# Design review: a minibinder against beta-lactamase repressor

The target was the beta-lactamase repressor from Eubacteriales.

Target sequence: MKKIPKSELLVMNFIWDKGIDKIPAREVANYMENSHGWTKGTTGKVLSRLSDKGFLEFEKDGRNTIYTIKVKHEEYLKFETKDFLELIHKNSIHSFISSLGCENEMSDDDIKELEQWLKKMK

Starting binder: QFLSAKELSEIIIEVLEIFLIKAIRFYNRAEREGDKSKESKRLKKRAAKIIKELSELIKIRKKANQ

In silico complex, binder last:
Amino acid sequence: MKKIPKSELLVMNFIWDKGIDKIPAREVANYMENSHGWTKGTTGKVLSRLSDKGFLEFEKDGRNTIYTIKVKHEEYLKFETKDFLELIHKNSIHSFISSLGCENEMSDDDIKELEQWLKKMK
Amino acid sequence: QFLSAKELSEIIIEVLEIFLIKAIRFYNRAEREGDKSKESKRLKKRAAKIIKELSELIKIRKKANQ
């Protein structure tokens, strides 16, 4: 399973919220246009990337494209939690976590480490 | 027993909120101390970007948990 960026997560959150196994591409595109101002082309590109990553599987139903969910919301959340914990450990941000008390302030190096961690998380 | 996917996501949100609070404190300290150098000004600006990105990430994750 692959970690997905913000744009792909926005689409998957909408699809997972519907609670159905299949959704027409048109329905996703309408939602993304109304909620985020995306063009149909942008939404189509994101859906294609999600299909390439195995989150969705597309099929043609006449002139319509239908997407089937292949990765459940719970499965992705479990993967992301594990990935998040591993990334913290590997990047030595554990000292940042151990300083979760209110009195500890971030140093210049801490803010740089947090920045690098956010880039890898994306 | 094992934590649910929702409970695990809530733990991630709590950690992100702590990072946000600490980044805000860094930014506010830099504001109070003023821009002493070109690098200090750039780090403050980078912290502002981190604050924005963490805020958006937290918002998306909270919405997904509803």
């Amino acid at each position: 399973m692959k970690k997905i960026p913000k744009s792909e997560l926005l689409v998957m959150n909408f699809i997972w919220d519907k609670g159905i196994d299949k959704i027409p591409a048109r329905e996703v595109a309408n939602y993304m246009e109304n909620s985020h101002g995306w063009t149909k082309g942008t939404t189509g590109k994101v859906l294609s990337r999600l299909s390439d990553k195995g989150f969705l599987e597309f099929e043609k139903d006449g002139r319509n494209t239908i997407y089937t969910i292949k990765v459940k919301h719970e499965e992705y959340l479990k993967f992301e939690t594990k990935d998040f914990l591993e990334l913290i450990h590997k990047n030595s941000i554990h000292s940042f976590i151990s300083s979760l008390g209110c009195e500890n302030e971030m140093s210049d190096d801490d803010i740089k480490e947090l920045e690098q961690w956010l880039k890898k998380m994306k | 027993q094992f934590l649910s996917a929702k409970e695990l996501s809530e733990i991630i949100i709590e950690v992100l909120e702590i990072f946000l609070i600490k980044a805000i404190r860094f930014y506010n300290r830099a504001e109070r101390e003023g821009d002493k150098s070109k690098e200090s000004k750039r780090l403050k600006k980078r912290a502002a970007k981190i604050i924005k990105e963490l805020s958006e990430l937290i918002k998306i994750r909270k919405k997904a948990n509803q």

All structures and binding changes described here were computed predictions, not laboratory measurements.

## 1. A5P

With A5P, expected binding was about unchanged, and the starting binder remained the working design. A5, early in the binder's first helix, had rested against target E74 and K78. The variant could not be placed reliably, so proline's contacts were unknown.

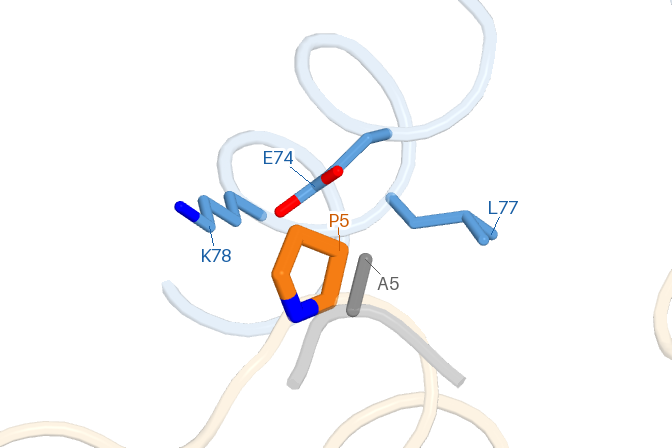
A5P overlaid on the earlier pose, with the old side chain gray, the new one orange and target E74, L77 and K78 blue. Dashes in these pictures mark polar contacts in a single prediction; the text follows the consensus of the predictions, so the two can differ.

## 2. A5N+R46Y

A5N+R46Y was expected to be a weaker binder and was dropped. R46, in the binder's second helix, had formed a salt bridge with target E115, which neutral tyrosine cannot do. That loss may have mattered, but the pose was uncertain and A5N could have contributed.

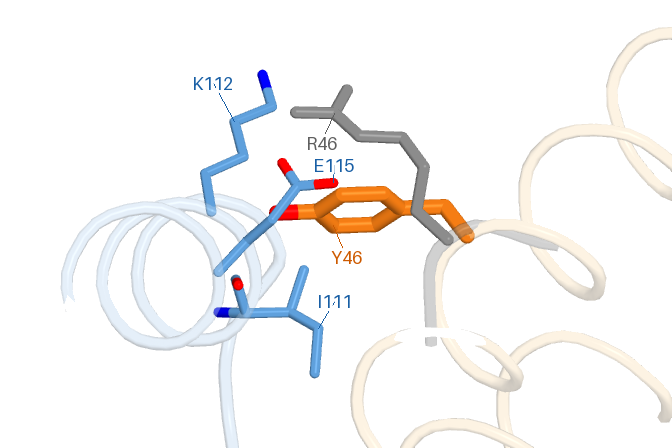
R46Y overlaid on the earlier pose, near target I111, K112 and E115.

## 3. I18A+F26W

I18A+F26W weakened predicted binding and was not kept. In the first helix, I18 had touched target L100, while F26 lay against target M106, S107, D108 and I111. Alanine may have been too small or tryptophan too bulky, but no dependable pose showed either.

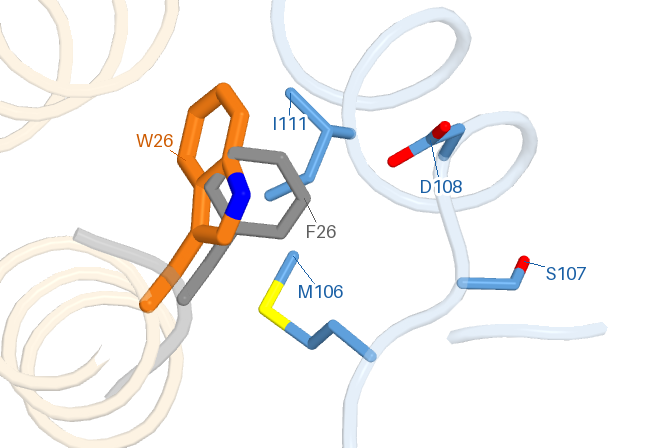
F26W beside target M106, S107, D108 and I111.

## 4. L8P+R46Y

A weaker binder was expected from L8P+R46Y, so the working design stood. Binder L8 had contacted target T81, and the variant's placement was unresolved. Proline could have distorted the first helix, while tyrosine again removed the charge facing target E115.

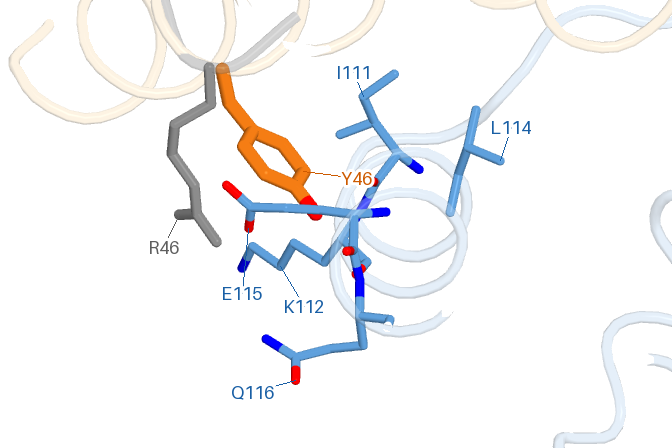
R46Y overlaid on the earlier pose, with target residues including I111, L114 and E115.

## 5. K63L

K63L was expected to be a much stronger binder and became the working design. Near the end of the second helix, lysine had only grazed target Y31. Leucine nestled against target K6, L9 and L10, and its backbone hydrogen-bonded to target N13. A nonpolar side chain probably suited the two target leucines better than a charged one.

Elsewhere, binder V15 gained contact with target L100 and binder A64 with target L9, while binder E56 lost its salt bridge to target K6.

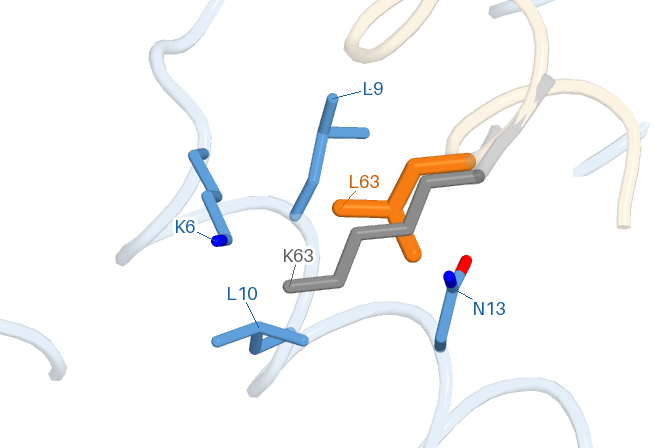
K63L with the old binder overlaid on the new pose, beside target K6, L9, L10 and N13.

## 6. R61F+N65D

R61F+N65D gave a weaker predicted binder and was set aside. R61 had hydrogen-bonded to the backbone of target E80, though it sat near the like charge of target K3. Phenylalanine met target F84 instead, perhaps a poor exchange for that polar contact. Binder position 65 only brushed target L77 either way, but an effect of its new charge could not be excluded.

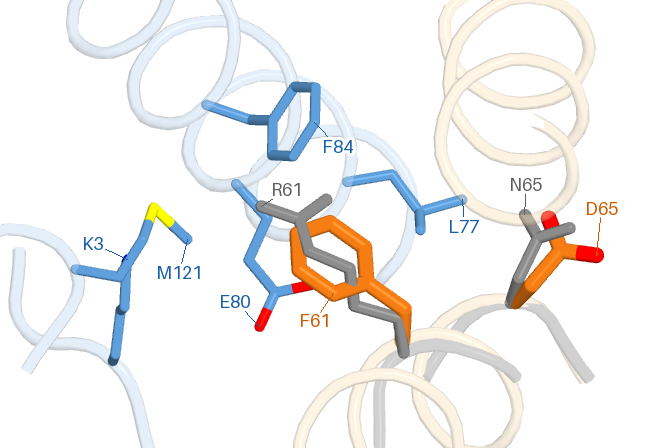
R61F+N65D with target K3, L77, E80, F84 and M121.

## 7. I12L+F26E

I12L+F26E was expected to bind far more weakly and was discarded. Binder I12 had lain against target T81 and F84, and no trustworthy pose emerged for the variant. Glutamate at 26 plausibly gave up nonpolar contact with target M106 and I111 and repelled target D108, although neither replacement was tested alone.

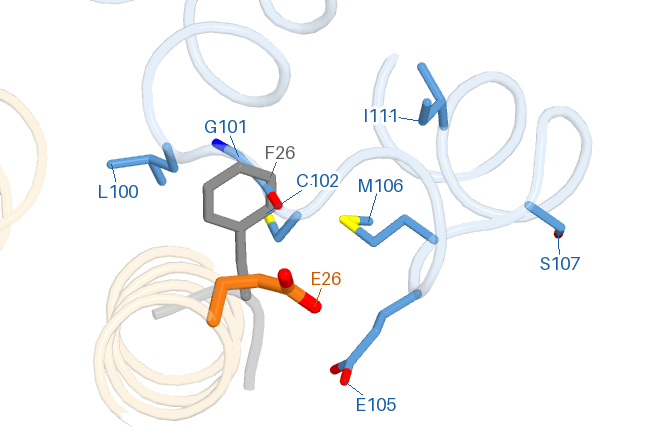
F26E with target residues including E105, M106, S107 and I111.

## 8. S9V+L57Q

S9V+L57Q was expected to be a stronger binder, and both replacements were carried forward. S9 had scarcely reached target L77 and T81, whereas valine made nonpolar contact with L77. L57 had skimmed target L118 and M121, whereas glutamine settled against M121. Either closer fit could explain the gain.

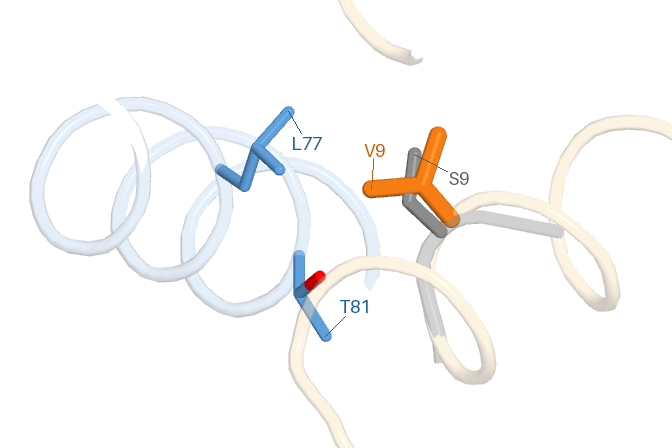
S9V beside target L77 and T81.

## 9. F26Y+I50V

F26Y+I50V strengthened predicted binding and joined the working design. Tyrosine kept the ring's contacts with target M106, S107, D108 and I111 and added a hydrogen bond to D108. The smaller V50 still touched target I111, L114, E115 and L118, and binder R61 gained a salt bridge with target E80. Tyrosine's hydroxyl offered a plausible explanation, but its contribution was not isolated.

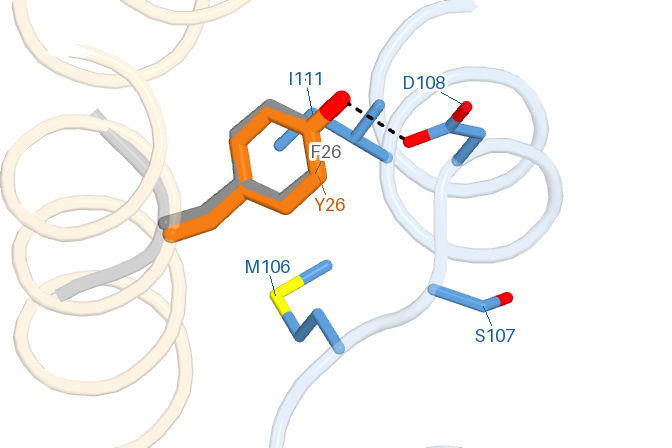
F26Y beside target M106, S107, D108 and I111.

## 10. A5P+V9I

A much weaker binder was expected from A5P+V9I, and neither replacement was kept. Proline added target E74 and K78 to alanine's contact with L77, while binder position 9 switched from target L77 to E80. Binder V15 lost target L100, and binder E39 lost its salt bridge with target K112. Since A5P alone had been neutral earlier, the larger isoleucine may have shifted the binder.

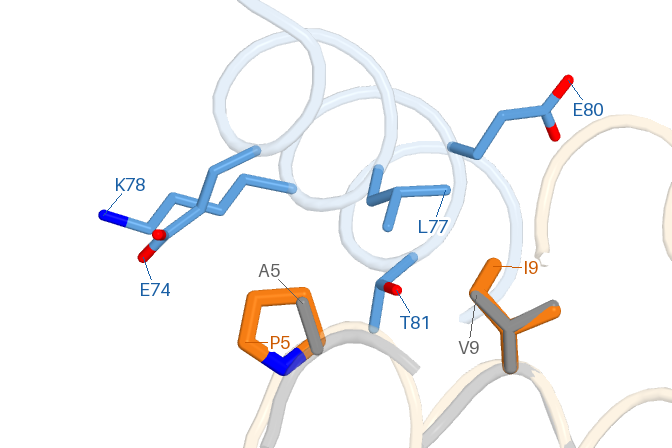
A5P+V9I with target E74, L77, K78, E80 and T81.

## 11. R29Y+L63N

R29Y+L63N sharply weakened expected binding and was rejected. R29 had formed a salt bridge with target E105 and a hydrogen bond to the backbone of target M106, while L63 had covered target K6, L9 and L10. Neither new residue held a consistent contact, suggesting that two separate anchors were lost together.

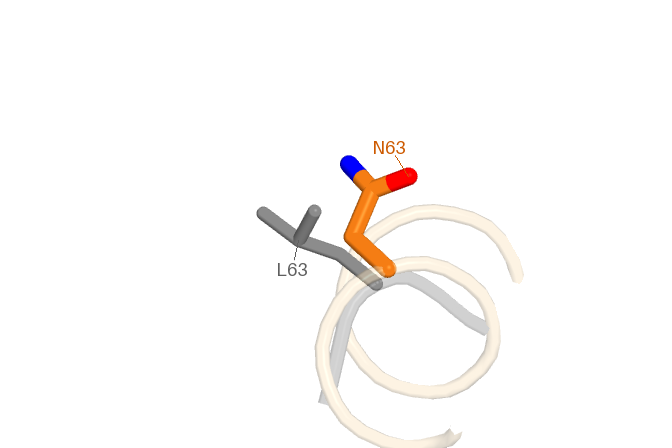
L63N with the old binder overlaid on the new pose and no target residue near enough to draw.

## 12. K6F+N65W

K6F+N65W was expected to be a far weaker binder and was not adopted. At binder position 6, phenylalanine kept lysine's contact with target L77 and added H73, while W65 hardly reached either. Binder Q66 lost a hydrogen bond to target N13, but the contacts did not explain so large a decline.

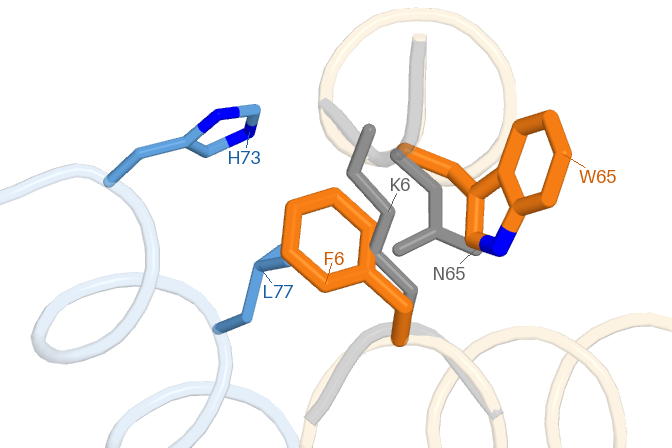
K6F+N65W beside target H73 and L77.

## 13. I18G+E53Y

For I18G+E53Y, the prediction was a much weaker binder, leaving the working design unchanged. I18 had contacted target L100, and E53 had touched target L118 and formed a salt bridge with K122. Glycine removes a side chain and tends to loosen helices, while tyrosine removes the charge. Without a reliable pose, both explanations remained tentative.

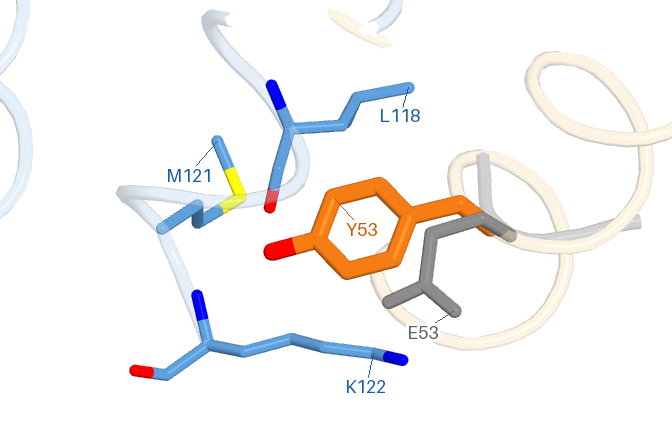
E53Y overlaid on the earlier pose, near target L118, M121 and K122.

## 14. K22R+L54V

K22R+L54V was expected to bind more weakly and was dropped. Like lysine, R22 touched target M106 and hydrogen-bonded to the backbones of C102 and N104, and it added a bond to the backbone of target S99. V54 retained leucine's contact with target L118. These local contacts explained little, though losses elsewhere, including binder V15 against target L100, suggested an altered fit.

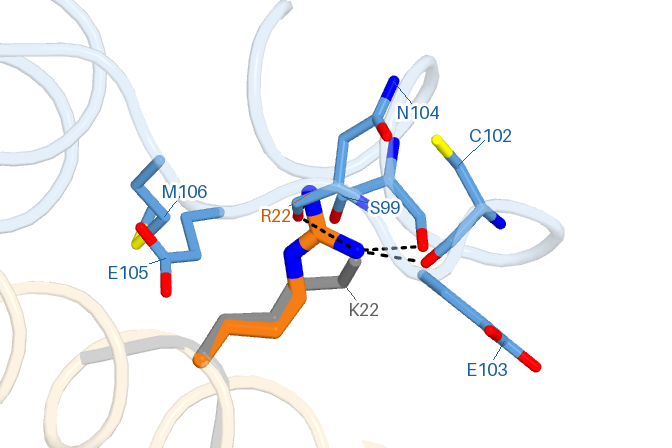
K22R with target residues including S99, C102, N104 and M106.

## 15. K6R+K59E

K6R+K59E was expected to be a stronger binder and became the working design. K59 had lacked a stable partner, whereas glutamate formed a salt bridge with target K6. At the binder's own position 6, arginine only brushed target H73 and L77, loosening lysine's contact with L77. The new charge pair seemed the likelier cause, although the replacements were not separated.

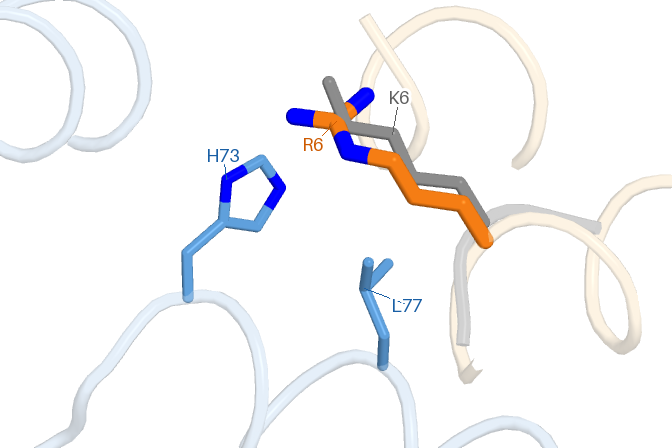
Binder K6R beside target H73 and L77.

## 16. A5P

A5P left expected binding about the same and was not retained. Alanine had touched target L77, and proline also reached E74 and K78 without evident benefit. Proline is often tolerated near the start of a helix, which may explain why it was neutral alone here and in design 1.

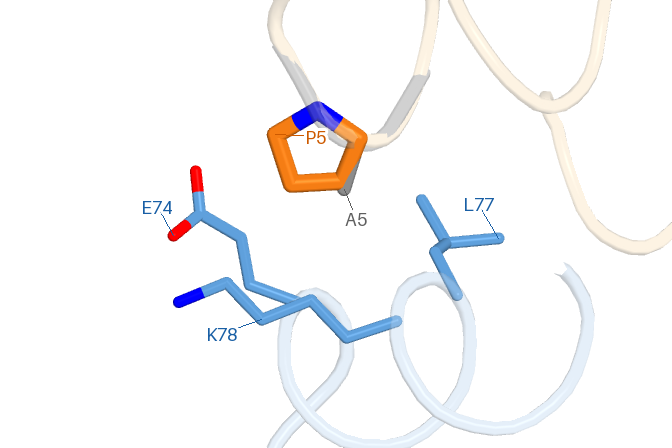
A5P beside target E74, L77 and K78.

## The resulting binder

Design 15 was the best overall, carrying K6R+S9V+F26Y+I50V+L57Q+K59E+K63L. It was expected to be a much stronger binder than the start, and its interface was predicted with confidence.

Final sequence: QFLSARELVEIIIEVLEIFLIKAIRYYNRAEREGDKSKESKRLKKRAAKVIKELSEQIEIRKLANQ

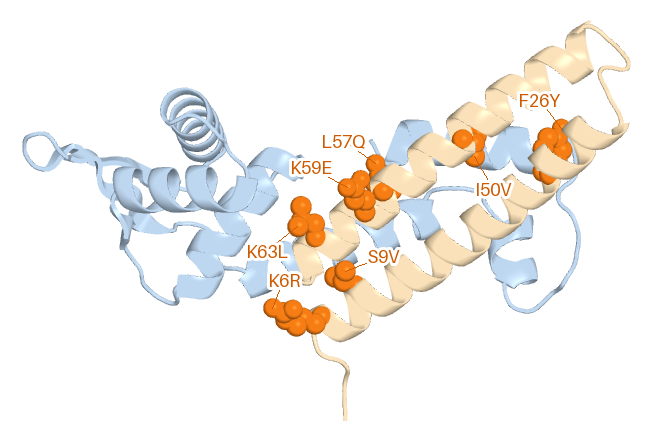
The final complex, with the target pale blue, the binder pale orange and side chains that differ from the start as orange spheres.

## What the predictions favored

The predictions favored a largely nonpolar face across both binder helices. I12, V15, L16, I18 and F19 covered target F84, F96, L100, L114 and W117, while L43, A47, V50 and L54 followed the target helix from I111 to L118. Leucine at binder position 63, against target L9 and L10, was the only replacement shown to improve predicted binding on its own. Valine at 9, tyrosine at 26 and glutamine at 57 were favored within paired replacements.

Around that face, the favored design matched charges: binder R29, R46 and R61 with target E105, E115 and E80, and binder E53 and E59 with target K122 and K6. Binder K22 donated hydrogen bonds to the target's loop backbone.

The changes to avoid all came from pairs, so individual blame remained uncertain. Predictions disfavored designs that shrank binder position 18, removed the charge at 29, 46, 53 or 61, or placed proline at 8, isoleucine at 9, glutamate or tryptophan at 26, or asparagine at 63. They also disfavored aromatic residues at 6 and 65 together, and even the conservative K22R+L54V.